Target, a bacterial mobilisation domain-containing protein from Prevotellaceae: MKEDRRTNRINLHLNNREMELFKAKAKNYRQMSAMIREAVAQFDDIGTVKRIESLNNLADLITNFNHEISKQGGNLNQITKRANELIYQSELNETYYKEVFLPQILLLQKTMKEIKKQQADIFKKLLNI

Starting binder, a 63-residue minibinder: MSPEELKERAKEAMRRWLRAFDEYERALADPDSSQETVDRSYRRLMEATEEAFRAVLEARRAQ

A model of the two together, with the target as the first chain:
Amino acid sequence: MKEDRRTNRINLHLNNREMELFKAKAKNYRQMSAMIREAVAQFDDIGTVKRIESLNNLADLITNFNHEISKQGGNLNQITKRANELIYQSELNETYYKEVFLPQILLLQKTMKEIKKQQADIFKKLLNI
Amino acid sequence: MSPEELKERAKEAMRRWLRAFDEYERALADPDSSQETVDRSYRRLMEATEEAFRAVLEARRAQ
């Protein structure tokens, strides 16, 4: 029974612009404190901030990933075609290709699709779609 | 600018980002793509990502 009483207090200093914003948001509430309590209850920015930071990290990963592909002077299909030619000429070990090189190409392709999906999900969540 | 206008701008930036991502993926997969094409599509994707990120955050802060 005593646990439902509001016995805790916080102090918040606002400049004129912030005060006008608080007043506007509280327009349909009986008390400004009621608006603030509801806004905090609906606040989910911690997850959103972490997803935004993840988006920046993914963009850095895309940058590094694409630079590695560009340094190799080709695209994924061209790299695969060249590797098959080298196997035929006995200049690339088929076991090394199958166990080392090809899994790296497939991982790169999978990583691109995952980044695209994660970025799209972050954007949709931030816009509440 | 109104919150609704900012939200619509963010949606348009997301659409441009998606198209740029698709273009970059196609450039990586196409054996006829030049290094210049791959690099150009990469730069367009990074620009679209930054634009979308900025527009989405502006729309979020206006809510």

The site lies along the target's helices, where nonpolar residues such as Leu55, Met112, Phe123 and Leu127 sit near the polar Asn66, Lys116 and Gln119. The binder rests two helices against it. Every structure and outcome here is a model's prediction, with no experiment behind it. Each trial makes substitutions in the incumbent, the best binder so far.

## Trial 1: positions 14, 29, 59 and 60

M14G, A29F, A59G and R60T together rank worse, and the starting design stays. The variant cannot be placed reliably on the target. Met14 had packed against the target's Phe123, Lys124 and Leu127, which glycine cannot replace. Glycines may also loosen both helices, but no single cause is isolated.

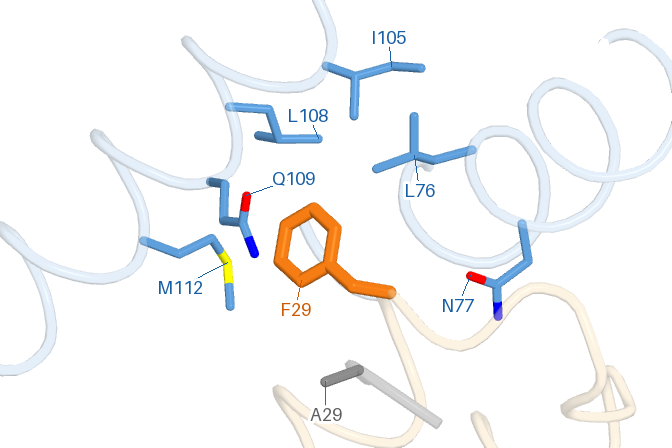
A29F near the target's Leu76, Gln109 and Met112, with the old side chain gray, the new one orange and target residues blue. Here and below, any dashes link polar atoms that lie close in one sampled model; some don't hold up in repeat predictions, and the text doesn't count them.

## Trial 2: position 49

T49N ranks far better and becomes the incumbent. In the second helix, Thr49 only grazes the target's Gln119 and Phe123, whereas Asn49 hydrogen-bonds to its Asn66 and Gln119. The longer amide plausibly bridges polar groups that threonine serves poorly. The binder also shifts, gaining contacts with the target's Ser70, Asn77 and Lys81, while its Trp17 gives up a hydrogen bond to the target's Gln119.

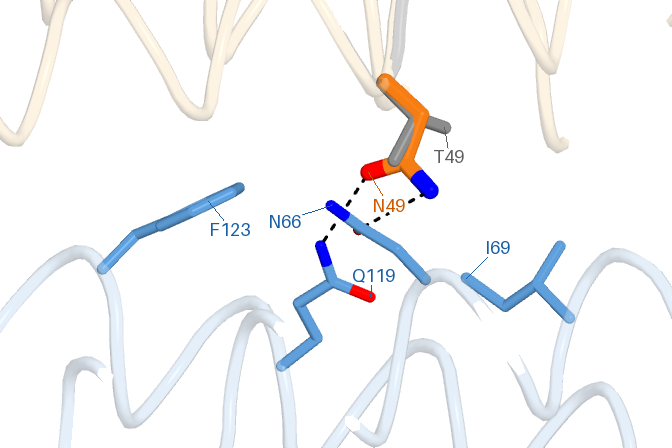
T49N with the target's Asn66, Ile69, Gln119 and Phe123.

## Trial 3: positions 21 and 63

With F21L and Q63M, the design ranks far worse and is dropped. No dependable pose emerges. Phe21, in the first helix, had lain against the target's Met112 and Lys116, while the terminal Gln63 hardly met the target. Losing the broad aromatic ring is the likelier cause.

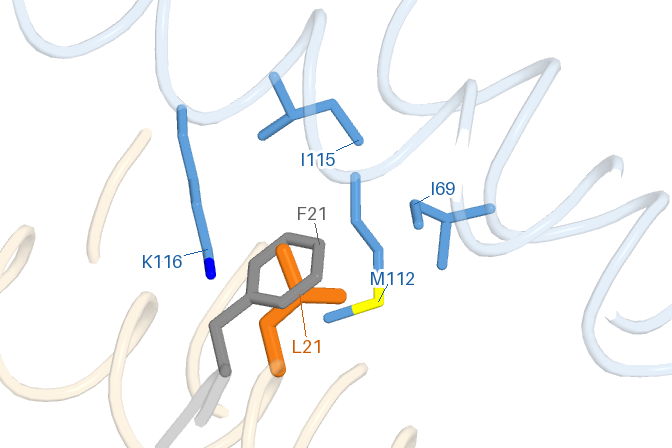
F21L with the target's Ile69, Met112, Ile115 and Lys116.

## Trial 4: positions 25 and 60

E25V with R60Y ranks better, and both are kept. Glu25's salt bridge to the target's Lys116 gives way to Val25 packing on its Met112, suggesting that nonpolar contact is worth more here. Tyr60 keeps arginine's contact with the target's Leu126 but not with Leu55. The binder's Leu28 also settles against the target's Gly73 and Asn77, though some second-helix contacts from trial 2 disappear.

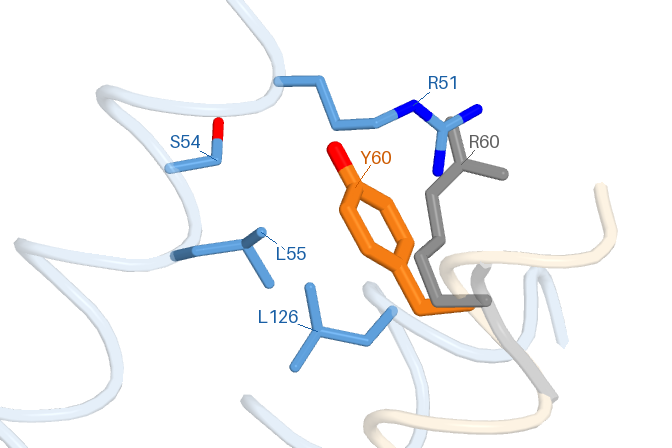
R60Y with the target's Arg51, Ser54, Leu55 and Leu126.

## Trial 5: positions 10 and 28

A10H and L28F rank far worse, so neither is retained. The binder's placement becomes uncertain. Ala10 had sat against the target's Leu127, and Leu28 against its Gly73, Leu76 and Asn77. Both substitutions add rings to these first-helix contacts, and either could crowd the interface.

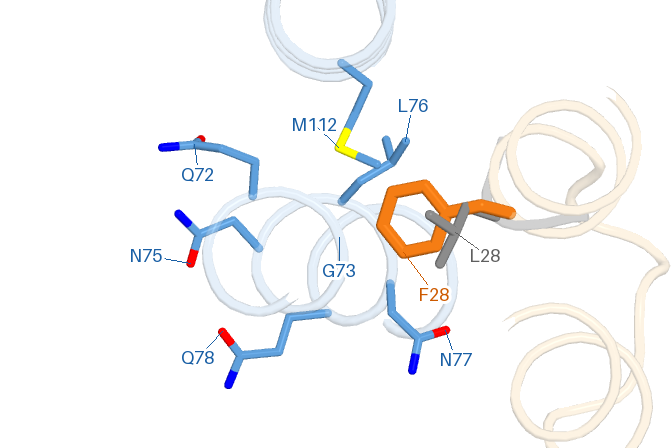
L28F with the target's Gly73, Leu76, Asn77 and Met112.

## Trial 6: positions 7 and 18

The pair K7A and L18F ranks far worse and is set aside. Alanine cannot make Lys7's side-chain hydrogen bond to the backbone of the target's Leu127, and phenylalanine adds bulk where Leu18 met the target's Lys116. With no trustworthy pose, the two effects cannot be told apart.

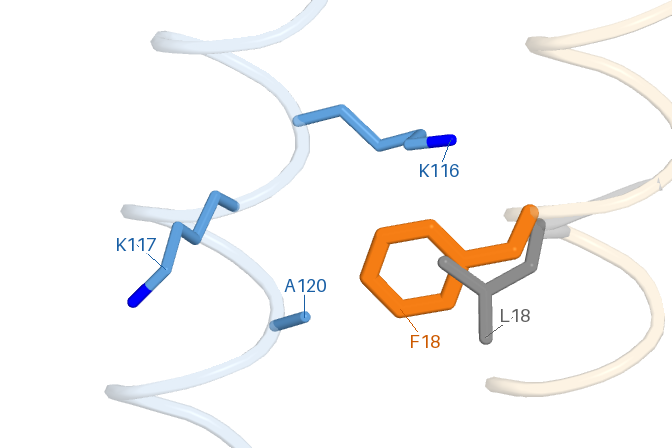
L18F with the target's Lys116, Lys117 and Ala120.

## Trial 7: position 10

A10M alone ranks far worse, leaving the incumbent in place. Ala10 had packed on the target's Leu127, and methionine yields no convincing pose despite being nonpolar too. Together with the histidine in trial 5, this suggests there is room only for a small residue.

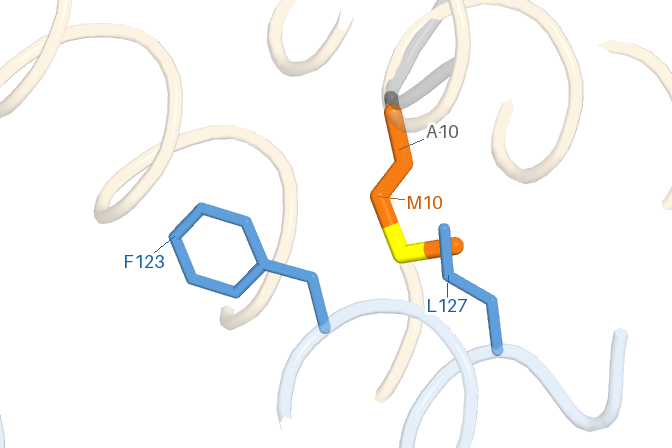
A10M with the target's Phe123 and Leu127.

## Trial 8: positions 21 and 53

Combining F21L with F53K ranks far worse, and the variant is discarded. Its pose is unresolved. Phe21 had covered the target's Ile69, Met112 and Lys116, and Phe53 its Leu58, Ile62 and Phe123. Placing a charge in that second, greasy patch is probably costly, although F21L also appeared in an earlier setback.

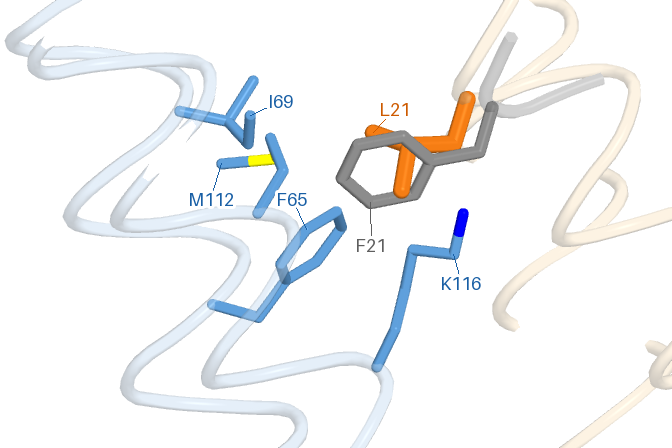
F21L with the target's Phe65, Ile69, Met112 and Lys116.

## Trial 9: position 60

Y60G ranks about the same, so tyrosine stays. Packing on the target's Leu126 is lost, but Gly60 makes a backbone hydrogen bond to its Arg51, and the binder's Phe53 reaches the target's Ala59. Either these changes compensate or the ring contributes little.

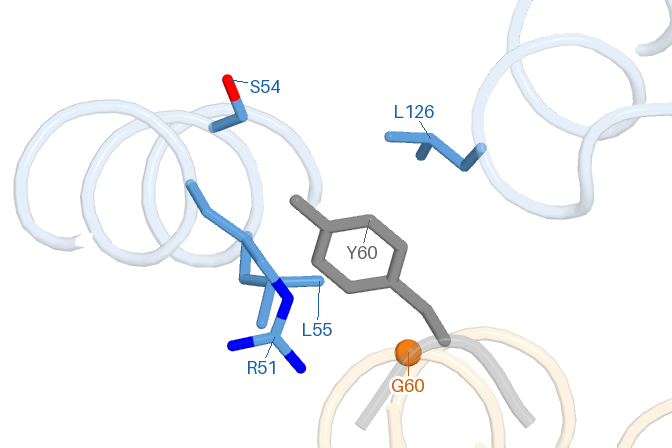
Y60G with the target's Arg51, Ser54, Leu55 and Leu126.

## Trial 10: positions 42 and 61

Y42H and R61L rank better, giving a new incumbent. Tyr42 only brushes the target's Ser70, while the smaller His42 hydrogen-bonds to it. Near the end of the same helix, Arg61's backbone hydrogen bond to the target's Arg51 is exchanged for Leu61 packing on its Leu55. Each new side chain matches its partner's chemistry, so either may help.

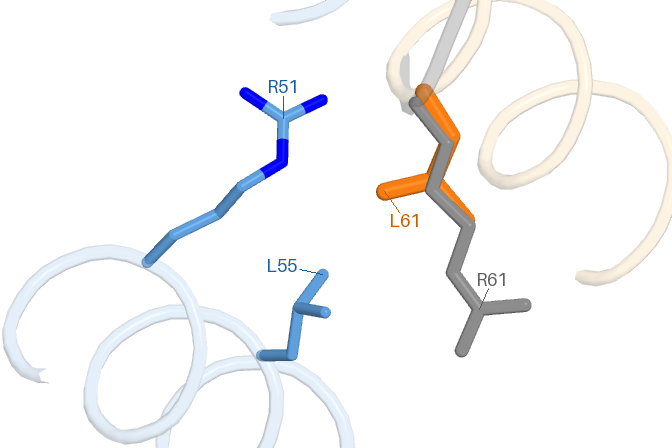
R61L with the target's Arg51 and Leu55.

## Trial 11: positions 22 and 25

The design ranks worse with D22N and V25E, and neither is adopted. Asn22 reduces a salt bridge with the target's Lys116 to a hydrogen bond. Glu25 regains its own bridge to that lysine but surrenders valine's packing on the target's Gln109 and Met112, and the binder's Leu28 loses contacts too. As in trial 4, nonpolar packing seems preferable at 25.

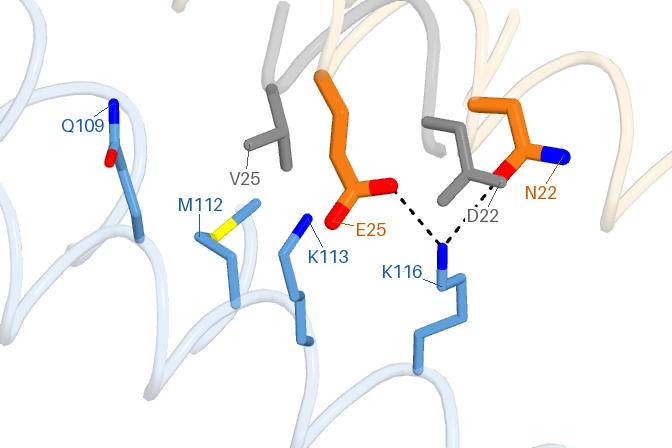
V25E and D22N with the target's Gln109, Met112, Lys113 and Lys116.

## Trial 12: positions 31 and 45

P31G plus L45N ranks better and is carried forward. In the binder's loop, Gly31 keeps proline's backbone hydrogen bond to the target's Asn84 and adds one to its Lys81, perhaps because the backbone is freer to turn. Position 45 only skims the target's Ile69 either way, so the contacts reveal little about its share.

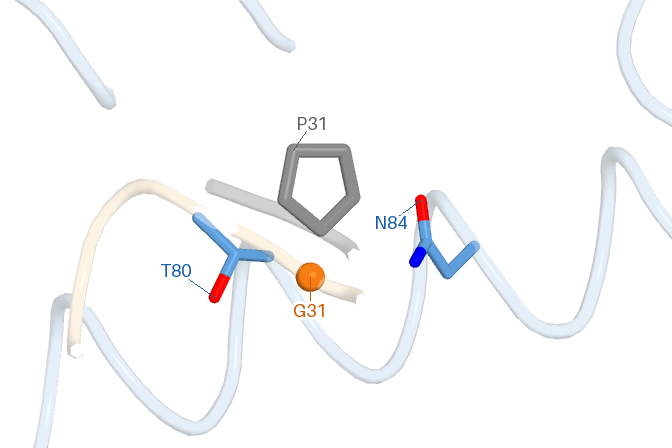
P31G with the target's Thr80 and Asn84.

## Trial 13: positions 21, 24, 60 and 63

F21Q, Y24F, Y60W and Q63W rank far worse as a group, and the incumbent holds. No reliable pose is found. Glutamine puts a polar group where Phe21 had spanned the target's Ile69, Met112, Lys113 and Lys116. That is a plausible cause, but the lost hydroxyl at 24 and the bulky tryptophans near the target's Leu126 could also matter.

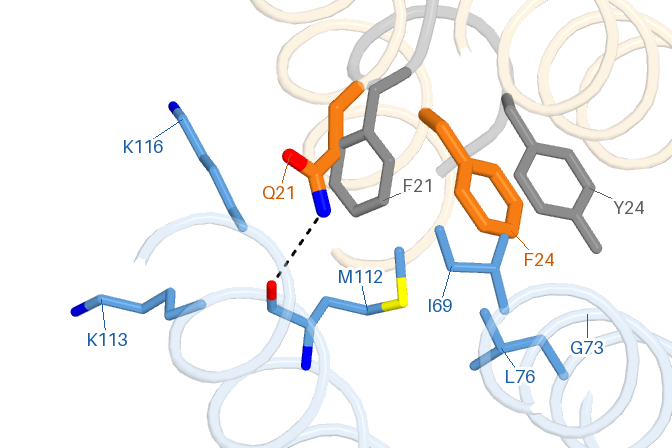
F21Q and Y24F with the target's Ile69, Leu76, Met112 and Lys116.

## Trial 14: positions 12, 14, 49 and 56

The set E12R, M14L, N49S and V56A ranks worse and is left behind. Position 12 makes no lasting contact with either residue. Leu14 still packs on the target's Phe123, and Ser49 preserves the hydrogen bonds to its Asn66 and Gln119. Ala56 loses the target's Phe123, but the binder's Ala52 picks it up. These contacts do not clearly explain the decline.

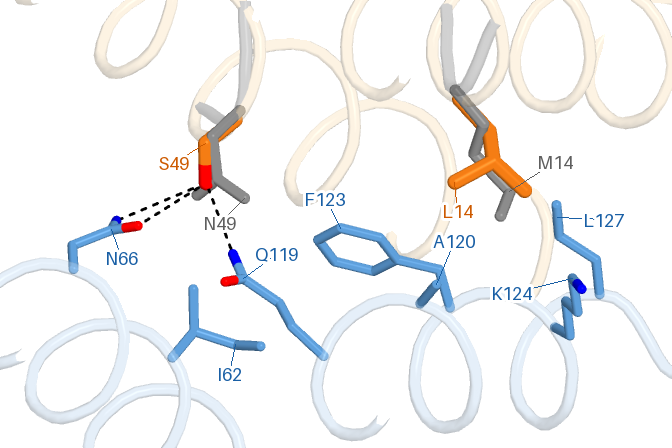
N49S and M14L with the target's Asn66, Gln119, Phe123 and Leu127.

## Trial 15: positions 10, 25, 56 and 57

Together, A10G, V25L, V56A and L57A rank better, and all enter the incumbent. Leu25 extends valine's contact with the target's Gln109 to its Met112 and Lys113. Gly10 eases away from the target's Leu127, Ala56 stays on its Leu126 and Leu127, and Ala57 packs on the Leu55 that leucine only grazed. Smaller side chains may let the helices seat more closely while leucine fills out position 25. V56A also appeared in trial 14, so its own effect is unclear.

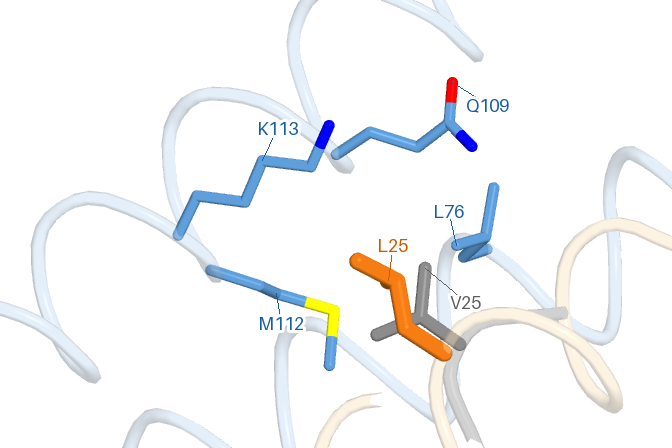
V25L with the target's Leu76, Gln109, Met112 and Lys113.

## Trial 16: positions 21 and 25

F21V and L25E rank far worse and are not kept. Val21 retains the target's Lys116 but loses its Ile69 and Met112. Glu25 merely brushes the target's Lys113 and Lys116, abandoning leucine's packing. Both substitutions withdraw from the target's Met112, which probably explains much of the drop.

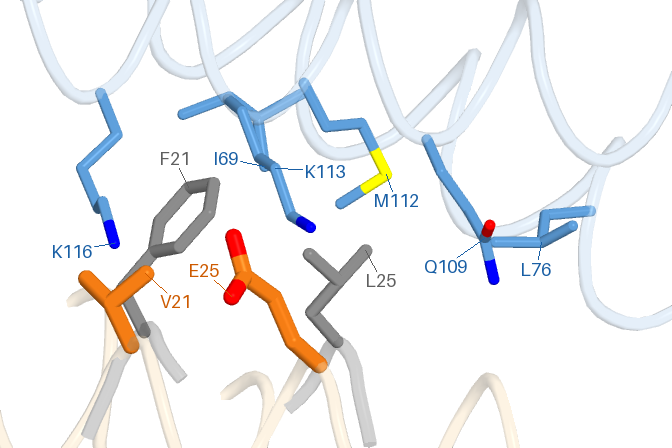
L25E and F21V with the target's Ile69, Met112, Lys113 and Lys116.

## Trial 17: position 28

L28I leaves the ranking essentially unchanged, and leucine remains. Ile28 packs on the same target residues, Gly73, Leu76, Asn77 and Met112, and keeps the backbone hydrogen bond to its Thr80. An aliphatic side chain of this size appears to fit with either branching pattern.

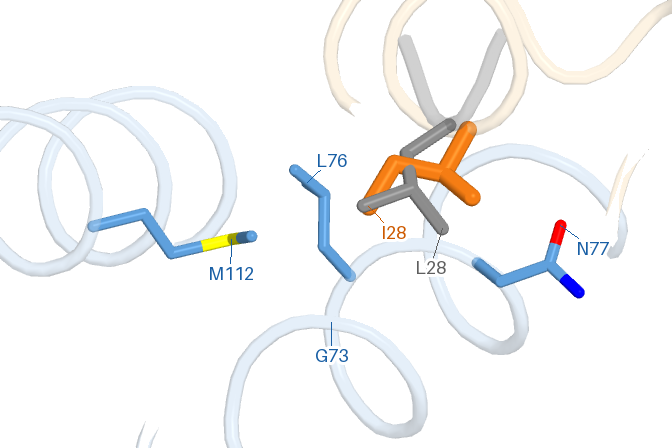
L28I with the target's Gly73, Leu76, Asn77 and Met112.

## Trial 18: positions 28 and 31

L28F paired with G31W ranks far worse, so the incumbent stands. Phe28 still meets the target's Gly73, Leu76 and Asn77 but loses its Met112 and the hydrogen bond to Thr80. Gly31 had lightly touched the target's Thr80, Lys81 and Asn84, whereas Trp31 packs on its Tyr97. The added bulk may displace this end of the binder, though neither substitution is tested alone.

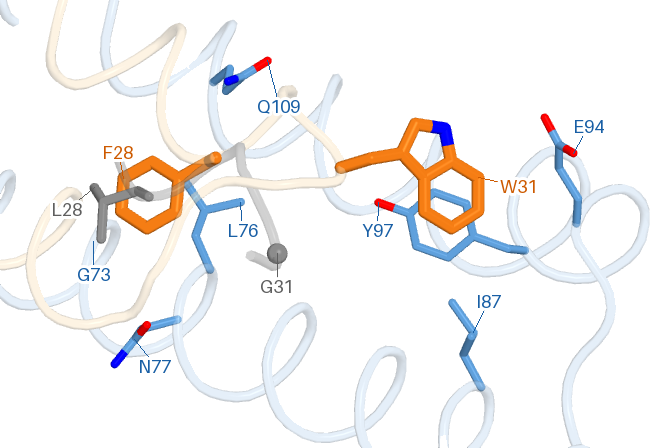
L28F and G31W with the target's Gly73, Leu76, Asn77 and Tyr97.

## What the target wants

The overall best design comes from trial 15. It ranks far better than the start and has a confidently predicted interface, carrying A10G, E25L, P31G, Y42H, L45N, T49N, V56A, L57A, R60Y and R61L.

Final binder: MSPEELKERGKEAMRRWLRAFDEYLRALADGDSSQETVDRSHRRNMEANEEAFRAAAEAYLAQ

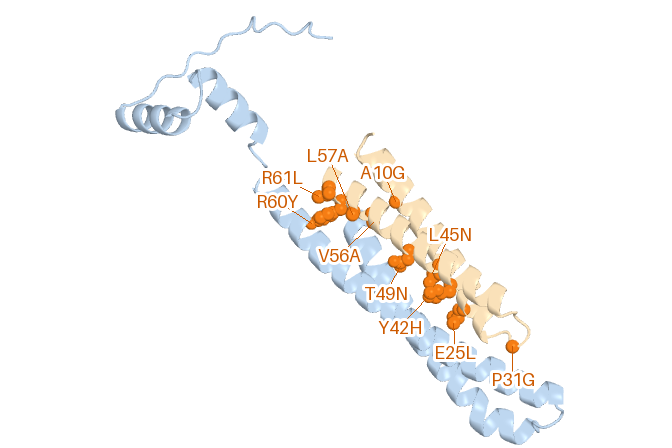
The final complex, with the target pale blue, the binder pale orange and side chains that differ from the start as orange spheres.

The predictions favor nonpolar cover around the target's Met112, supplied by the binder's Phe21, Leu25 and a leucine or isoleucine at 28. Every variant replacing Phe21 ranks far worse, though always with other substitutions present. The binder's Met14, Trp17 and Phe53 pack around the target's Phe123, and its Ala57 and Leu61 meet the target's Leu55.

Polar side chains are favored where they find partners. The binder's Asn49, the clearest single gain, links the target's Asn66 and Gln119. Its His42 bonds to the target's Ser70, and its Asp22 pairs with the target's Lys116.

The models also favor a small residue at binder position 10 and probably glycine at 31, while 60 accepts tyrosine or glycine. Bulk at 10 is best avoided. On the evidence of combined substitutions, so are glutamate at 25, phenylalanine at 28, tryptophan at 31 and lysine at 53.